How does a binder grip a site made largely of glycine-rich loops? Such a surface offers exposed backbone, a few hydrophobic side chains and scattered charges, each calling for different chemistry. Our target is a bacterial C_GCAxxG_C_C family protein, and our binder is a nanobody.

Target sequence: MNRSDLGAELKRSHNCCQAVLLAFEDLLPYDRESLLLLGSTFGSGMGGMMGTCGALIGAEMVLGVLSKQTRGMNPTSRKLFQAFEEKCGASRCIDLKGVVTGHMLCSCEDCVRNAIELVDEIL

Starting nanobody: QLQLVESGGGLVQAGGSMRLSCAASGSVAGYIMGWHRQAPGKQRELVAAIDGDVTIYDDSVKGRFTISRDNTKNTVYLQMNSLKVEDTAVYYCARFFLNSPNGVYWGQGTQVTVSS

Folding the sequences together gives this model.
């Protein structure tokens, strides 16, 4: 099972942020419990529909850890953010799920797949 | 197949109050639930949505309308106070799905008519 498919499977029992973090568990220097705790507050647009998609947040966290850079990451983060918006259609949970328009732009599982694929492309 | 049935609509005088209900044949817990409305000749627009304890409202109804739900009854409510003629519309309940690309279910709607 490739990493993006693993993330989509994990989304069925975890929030989007946790699913992305756990999909990269083998590459991250943290135990599973720590990853679950770190991602726990980023479900459902940070507990509100107006917040950023948890899949994107998880991907940003993975990108930071795997880059091993504590500074100078704004251009790389912007690249990930912009690529996510292009691929998924938006960055906010409310817009991705079609709450305002009645038309879903990207499912939770596909947001997770896309976020994981984008991390791989950028690294 | 999920069914959403709206009730509680009707005729009301401006300044009055009305409560809409949306009974679901399946679970509403864990989903984003919402109310949209469509006035004659206009596009359907969001009125209010609820996800867990978080609610959002269109600016035109803030302070006048309240969305709530009872997960044990699989029912969503819209309390409408200080009604205006501009609130006249068909009101639709919706369930927004979290795990599938085809995930919005709509009710058939209930008419709300506000007379001056």
């Amino acid at each position: 099972m490739n990493r993006s498919d693993l993330g989509a499977e994990l989304k069925r029992s975890h929030n989007c942020c946790q699913a992305v973090l756990l999909a990269f568990e083998d590459l991250l220097p943290y135990d599973r419990e720590s990853l679950l705790l770190l991602g726990s507050t980023f479900g459902s647009g940070m507990g509100g529909m107006m917040g950023t998609c948890g899949a994107l947040i998880g991907a940003e966290m993975v990108l930071g850890v795997l880059s091993k850079q504590t500074r100078g990451m704004n251009p790389t983060s912007r690249k990930l953010f912009q690529a996510f918006e292009e691929k998924c259609g938006a960055s906010r949970c409310i817009d991705l799920k079609g709450v305002v328009t009645g038309h879903m732009l990207c499912s939770c599982e596909d947001c997770v797949r896309n976020a994981i694929e984008l991390v791989d492309e950028i690294l | 197949q999920l069914q959403l049935v709206e009730s509680g609509g009707g005729l009301v005088q401006a300044g009055g109050s009305m409560r809409l209900s949306c009974a679901a044949s399946g679970s509403v817990a864990g989903y984003i639930m919402g109310w949209h409305r469509q006035a004659p000749g206009k596009q359907r627009e969001l009125v209010a949505a609820i996800d867990g304890d978080v609610t959002i409202y269109d600016d035109s109804v803030k302070g006048r309308f309240t969305i709530s739900r009872d997960n044990t009854k699989n029912t969503v409510y819209l309390q409408m106070n200080s009604l205006k003629v501009e609130d006249t519309a068909v009101y639709y309940c919706a369930r927004f799905f979290l795990n599938s690309p085809n995930g919005v279910y709509w009710g058939q709607g209930t008419q709300v008519t506000v007379s001056s």

Every structure and every gain or loss in binding here is a computed prediction, unchecked by experiment. Residues are numbered sequentially along each chain, without an antibody scheme.

At the start, binder I32 in CDR1 and A49, D51 and I56 in CDR2 surround target M49. Framework residues H36, L46 and W106 join F96 and V104 of CDR3 against the target loop from G98 to G102. Each round edits the best design so far, the template, and is compared with it.

Round 1 combines A49L, D51T and P101W. Binder A49 and D51 rest against target M49, while P101 in CDR3 grazes target M104. The variant is a far poorer predicted binder. It cannot be placed reliably on the target, so crowding by leucine or tryptophan is only a guess.

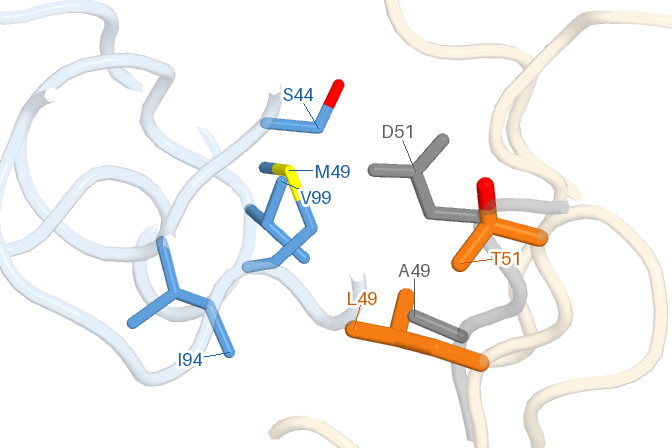
A49L and D51T, with old side chains gray, new ones orange, and target S44, M49, I94 and V99 blue. The close-ups each come from a single predicted structure, whose polar contacts are dashed; the description keeps to bonds found in a majority of the models.

Round 2 tries A49I, beside target M49, with F97Y and S100G in CDR3. Binder F97 and S100 both brush target M104, and S100 also brushes target S107. The modelled interface deteriorates. Again there is no dependable pose; branched isoleucine may fit badly, or glycine may loosen the loop.

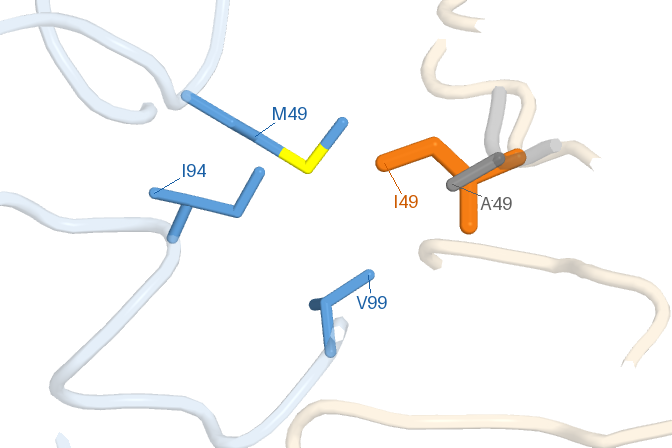
A49I with target M49, I94 and V99.

Round 3 makes A49M, I50H and L98W. Binder A49 contacts target M49, I50 only skims it, and L98 hydrogen-bonds to target C108, backbone to backbone. The result is a much poorer predicted binder. Its placement is too uncertain for contacts to explain the loss, though like the previous variants it enlarges position 49.

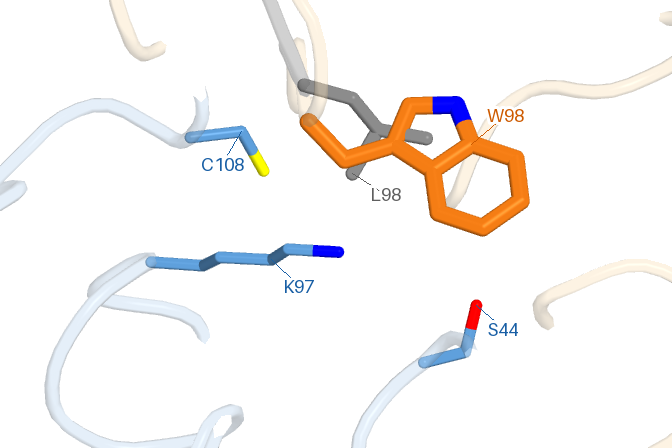
L98W with target S44, K97 and C108.

Round 4 brings D51E, L98S and V104I. The old residues respectively touch target M49, bond to the backbone of target C108 and lie against target G102. The modelled interface improves, and this becomes the template. Binder E51 adds a hydrogen bond to target S44, S98 keeps the backbone bond while contacting target K97 and C108, and I104 extends across target G102, H103 and M104. Unedited N99 gains a hydrogen bond to target K11. Longer reach at 51 and 104 plausibly helps, but the credit cannot be divided.

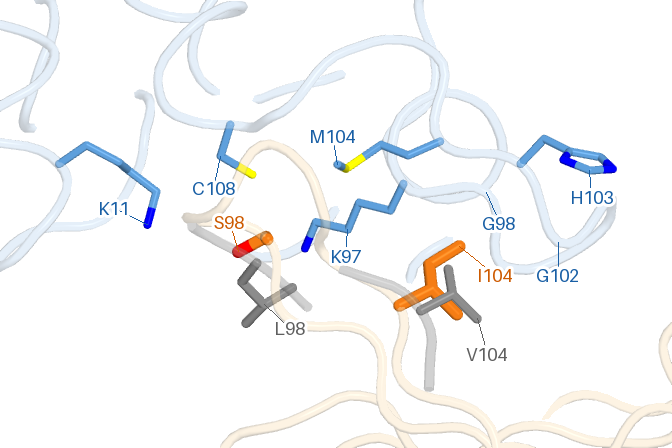
L98S and V104I with target K97, G102, H103, M104 and C108.

Round 5 makes one edit, S100K, where serine lightly touches target M104 and S107. This is a better predicted binder, and the lysine is carried forward. It forms a salt bridge with target E109, despite the nearby positive charge of target R12. Binder N99 gains a backbone hydrogen bond to target E109 and P101 settles against target S107, although S98 packs less against target C108. The charge pair probably helps seat this stretch of CDR3.

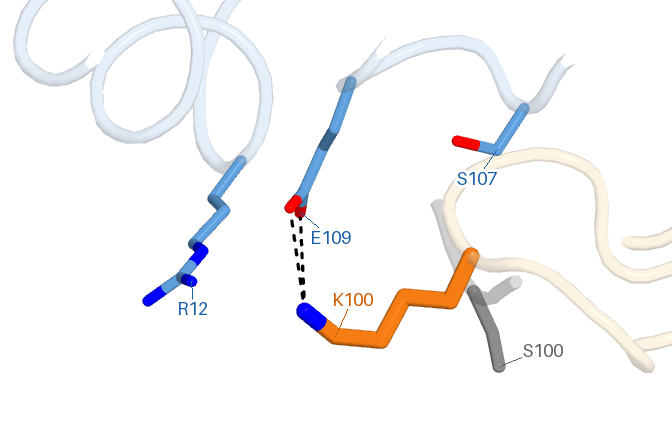
S100K with target R12, S107 and E109.

Round 6 tests I104F. In the template, isoleucine spans target G98, G102, H103 and M104. The modelled interface deteriorates sharply. Phenylalanine retains only target G102 and, despite gains elsewhere, binder S98 loses its backbone bond to target C108. A rigid, flat ring apparently cannot follow this loop as isoleucine does, and it disturbs its neighbours.

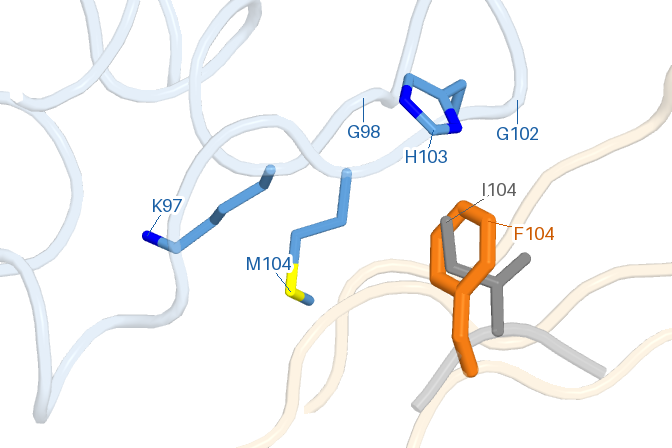
I104F with target G98, G102, H103 and M104.

Round 7 combines F96Y, N99Y and P101H. Binder F96 lies on target G98 and V99, N99 bonds to target K11 and E109, and P101 meets target S107. A far poorer predicted binder results. Y96 keeps the old contacts, but Y99 trades its hydrogen bonds for packing against target R12 and E109, and H101 has no stable partner. The losses at 99 and 101 are the likelier causes.

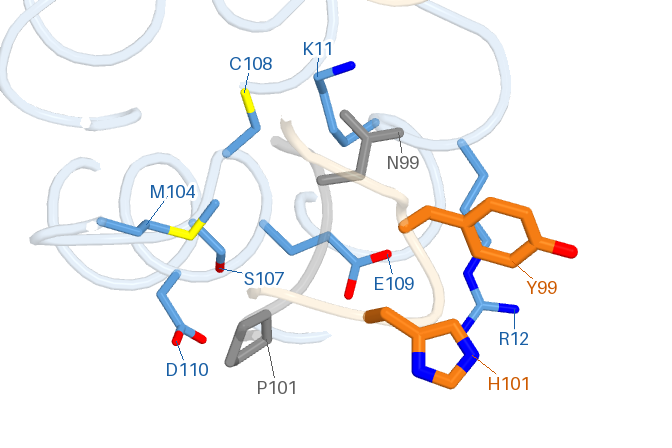
N99Y and P101H with target K11, R12, S107 and E109.

Round 8 makes E51D, F96V and F97S. Binder E51 engages target S44 and M49, F96 covers target G98 and V99, and F97 grazes target M104. The modelled interface deteriorates. D51 keeps glutamate's partners, V96 shifts to target K97, and binder I56 leaves target M50 and I94. Shrinking several side chains together may loosen the packing.

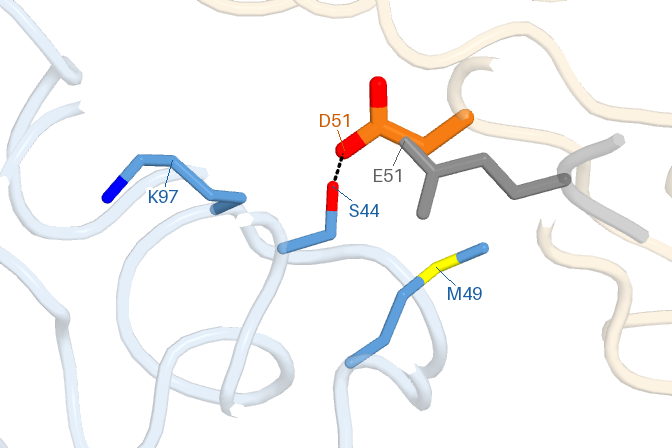
E51D with target S44, M49 and K97.

In round 9, K100G replaces the lysine that pairs with target E109 near R12. The variant is a poorer predicted binder. Glycine makes no lasting contact, and the bonds from binder S98 to target C108 and from binder N99 to target K11 disappear. Lost charge and added flexibility could both contribute.

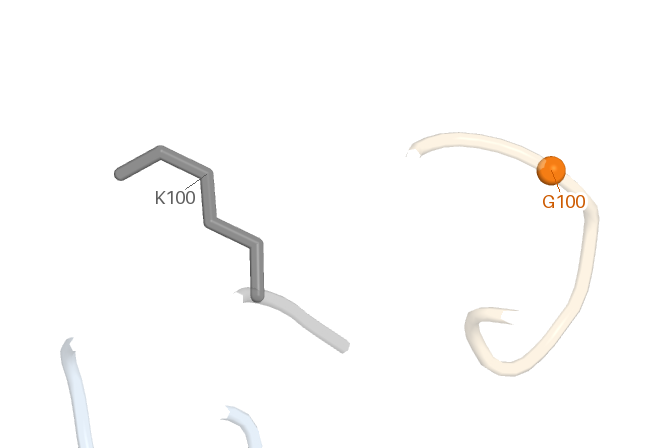
K100G, with the old binder laid onto the new pose and no target residue close enough to draw.

Round 10 tries E51M, where glutamate hydrogen-bonds to target S44 and touches M49. The modelled interface holds about level, and the template stays. Methionine loses the bond but lies along target S44, G47, G48 and M49. Broader packing seems to compensate for the polar contact.

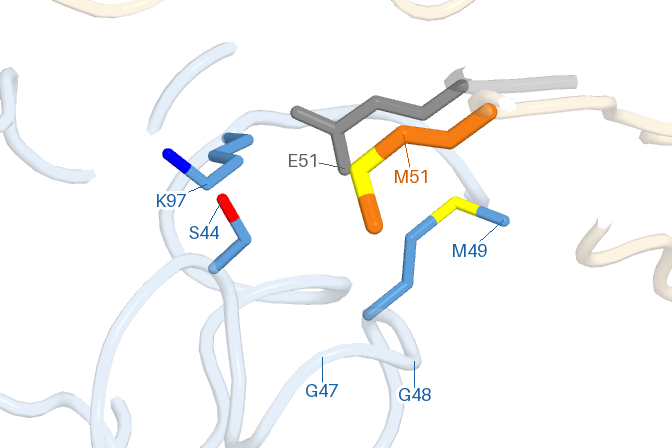
E51M with target S44, G47, G48 and M49.

Round 11 joins A49V, S98Y and I104V. Binder A49 sits by target M49, S98 engages target K97 and C108, and I104 covers target G98 and G102 through M104. This is a much poorer predicted binder. V49 meets target V99, Y98 keeps its neighbours but loses the backbone bond, and V104 reaches only target G102. Any of these could matter.

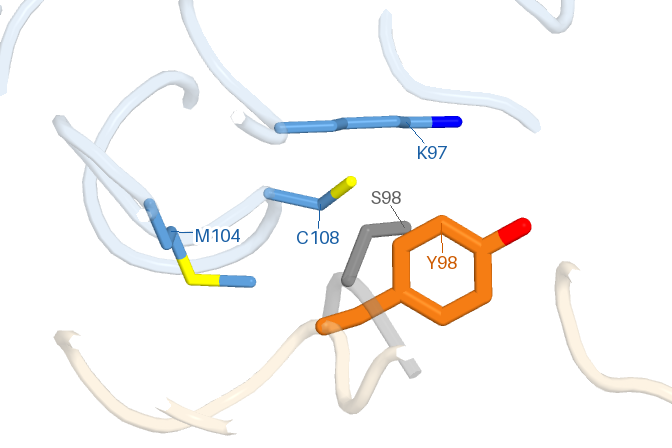
S98Y with target K97, M104 and C108.

Round 12 isolates F96V, removing the ring that lies on target G98 and V99. Predicted binding is essentially unchanged, and the template keeps F96. Valine only skims target K97 and M104. Binder S98 and N99 gain packing on target C108 and E109, while the salt bridge and backbone bond to E109 vanish. The ring looks dispensable, so the loss in round 8 probably involves the other edits or their combination.

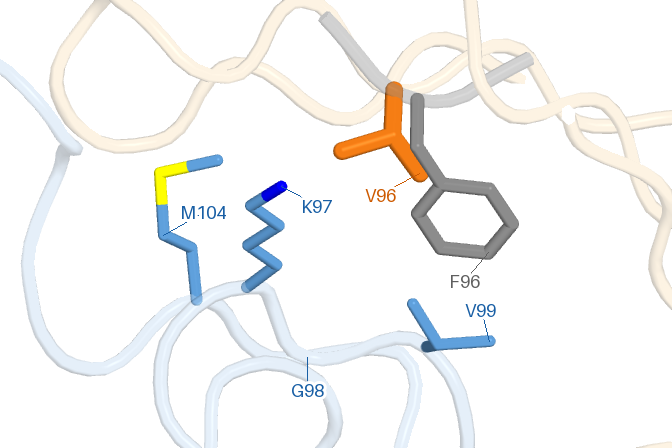
F96V with target K97, G98, V99 and M104.

Round 13 turns to CDR1 with I32L, where isoleucine touches target M49 and V99. The variant is neither a better nor a poorer predicted binder, and it is not kept. Leucine holds target M49 and exchanges V99 for K97, while binder E51 leaves target M49 and forms a salt bridge with that same lysine. Gains and losses appear to cancel.

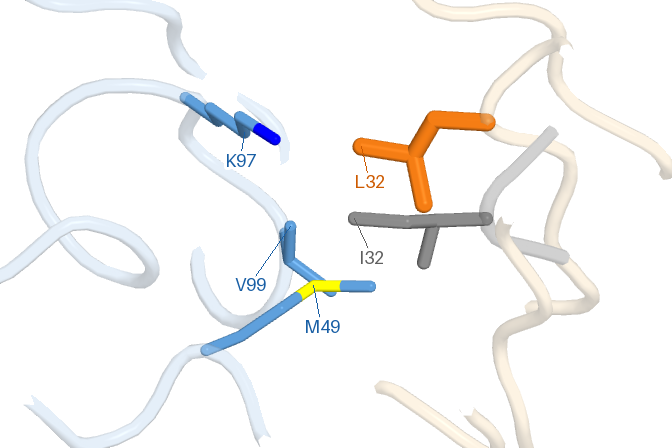
I32L with target M49, K97 and V99.

Round 14 makes A49F, I56L and G103N. Binder A49 contacts target M49, I56 contacts target M49, M50 and I94, and G103 brushes target M104. The modelled interface deteriorates greatly. No trustworthy pose emerges to show why, although a larger residue at 49 again accompanies a loss.

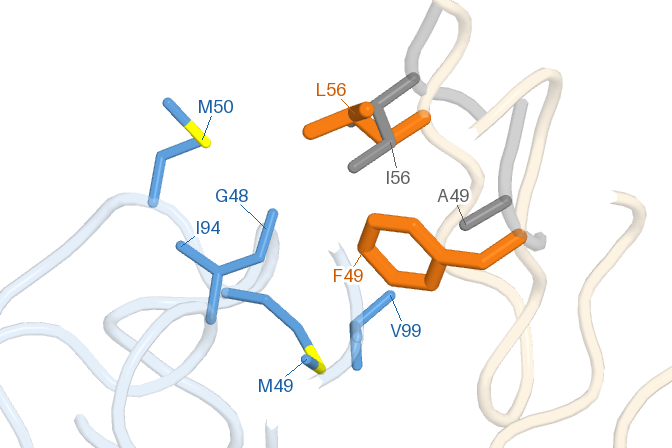
I56L and A49F with target M49, M50, I94 and V99.

Round 15 combines I50F, F97D and S98T. Binder I50 and F97 make only glancing contact with target M49 and M104 respectively, while S98 touches target K97 and bonds to C108. The variant is a better predicted binder, and all three edits enter the template. F50 has no stable target contact, D97 remains marginal and T98 keeps serine's partners. Binder H36 gains a hydrogen bond to the backbone of target V100, and N99 now packs against target E109 in place of bonding to it. The edited residues' contacts do not explain the gain; branched threonine might steady the backbone.

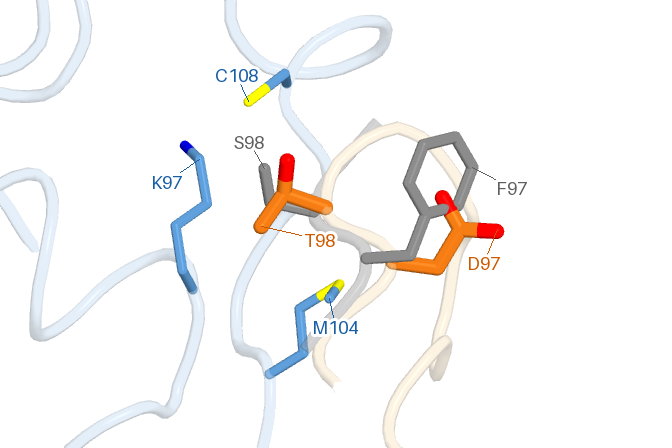
S98T and F97D with target K97, M104 and C108.

Round 16 tries F96Y, D97V and P101Y. Binder F96 rests on target G98 and V99, D97 grazes target M104, and P101 meets target S107. The modelled interface deteriorates markedly. Y96 adds a hydrogen bond to the backbone of target V99, but Y101 loses target S107 and binder H36 loses target V100. As in round 7, giving up proline's constraint may reshape CDR3. An added hydrogen bond does not guarantee an overall gain.

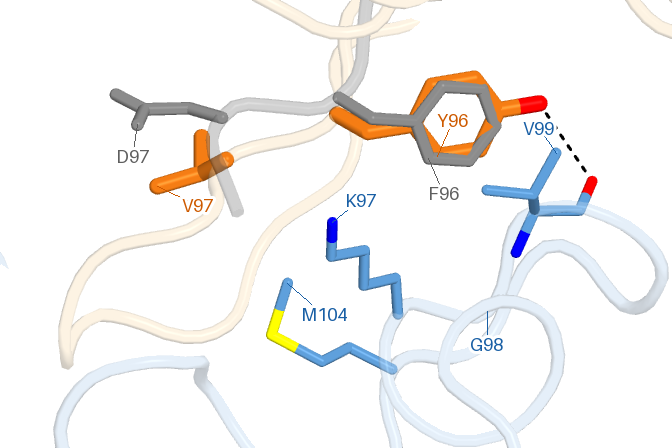
F96Y and D97V with target K97, G98, V99 and M104.

Round 17 tests T98K, where threonine lies against target K97 and bonds to the C108 backbone. The two designs are comparable predicted binders, so threonine stays. Lysine preserves these contacts and reaches target S44 with a hydrogen bond, while binder N99 loses its packing on target E109. A bond made through the backbone can plausibly tolerate quite different side chains.

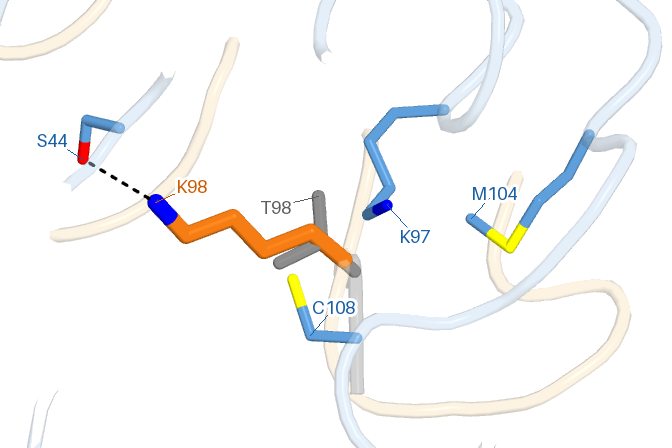
T98K with target S44, K97 and C108.

Round 18 makes A29S, T98S and N99S. Binder A29 in CDR1 has no consistent partner, T98 engages target K97 and C108, and N99 bonds to target K11 while touching E109. A poorer predicted binder results. S29 and S98 behave like their predecessors, but S99 only grazes target S107 and E109, making position 99 the main suspect.

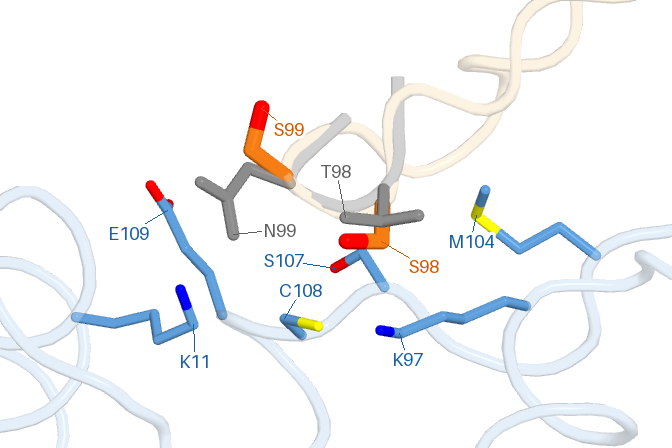
T98S and N99S with target K11, K97, C108 and E109.

Round 19 applies N99S alone, at the asparagine that contacts target K11 and E109. The modelled interface deteriorates. Serine again merely brushes target S107 and E109, with no changes elsewhere. It is probably too short to reach target K11 as the asparagine amide does.

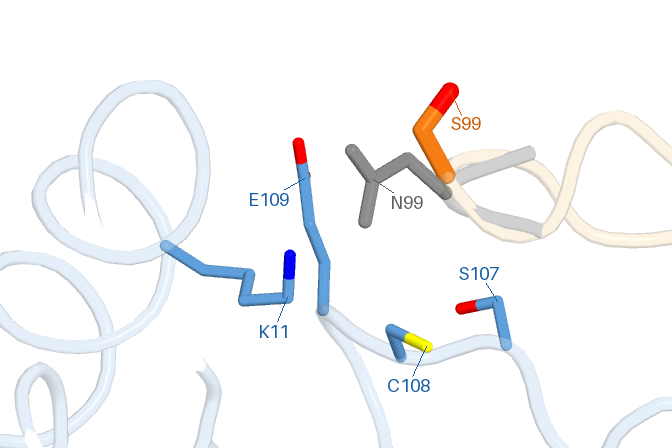
N99S with target K11, S107, C108 and E109.

The best design overall is the round 15 template, a far better predicted binder than the start, with a confidently modelled interface. It carries I50F, D51E, F97D, L98T, S100K and V104I.

Final nanobody: QLQLVESGGGLVQAGGSMRLSCAASGSVAGYIMGWHRQAPGKQRELVAAFEGDVTIYDDSVKGRFTISRDNTKNTVYLQMNSLKVEDTAVYYCARFDTNKPNGIYWGQGTQVTVSS

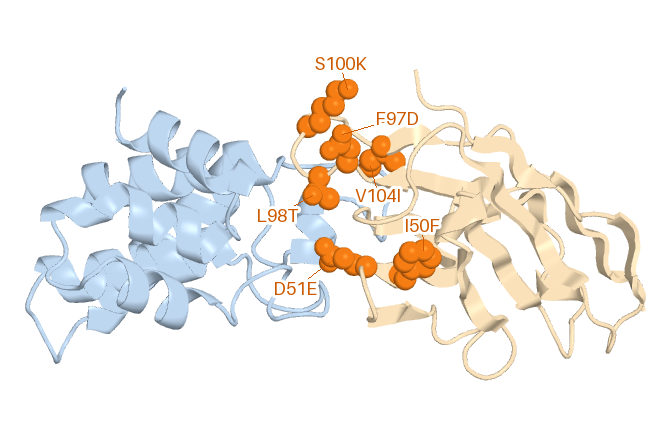
The whole final complex, with the target pale blue, the binder pale orange and side chains that differ from the start as orange spheres.

What does this target want? The predictions favor a binder that surrounds target M49 with I32, E51 and I56, and holds the target loop from G98 to M104 with H36, L46, F96, I104 and W106. Isoleucine is the preferred fit at 104. Other binder positions are more forgiving: 32 accepts leucine, 51 glutamate or methionine, and 96 valine.

Along CDR3, the predictions favor a backbone bond from position 98 to target C108, with threonine or lysine serving about equally, and asparagine at 99 to reach target K11. Lysine at 100 outperforms serine and glycine, although its salt bridge to target E109 is not a steady feature of the final model.

They disfavor phenylalanine at binder position 104, serine at 99 and glycine at 100, each tested alone. Enlarging A49, replacing P101 with an aromatic residue, placing one at 98 or using tyrosine at 96 also looks risky, though those warnings come only from combined edits.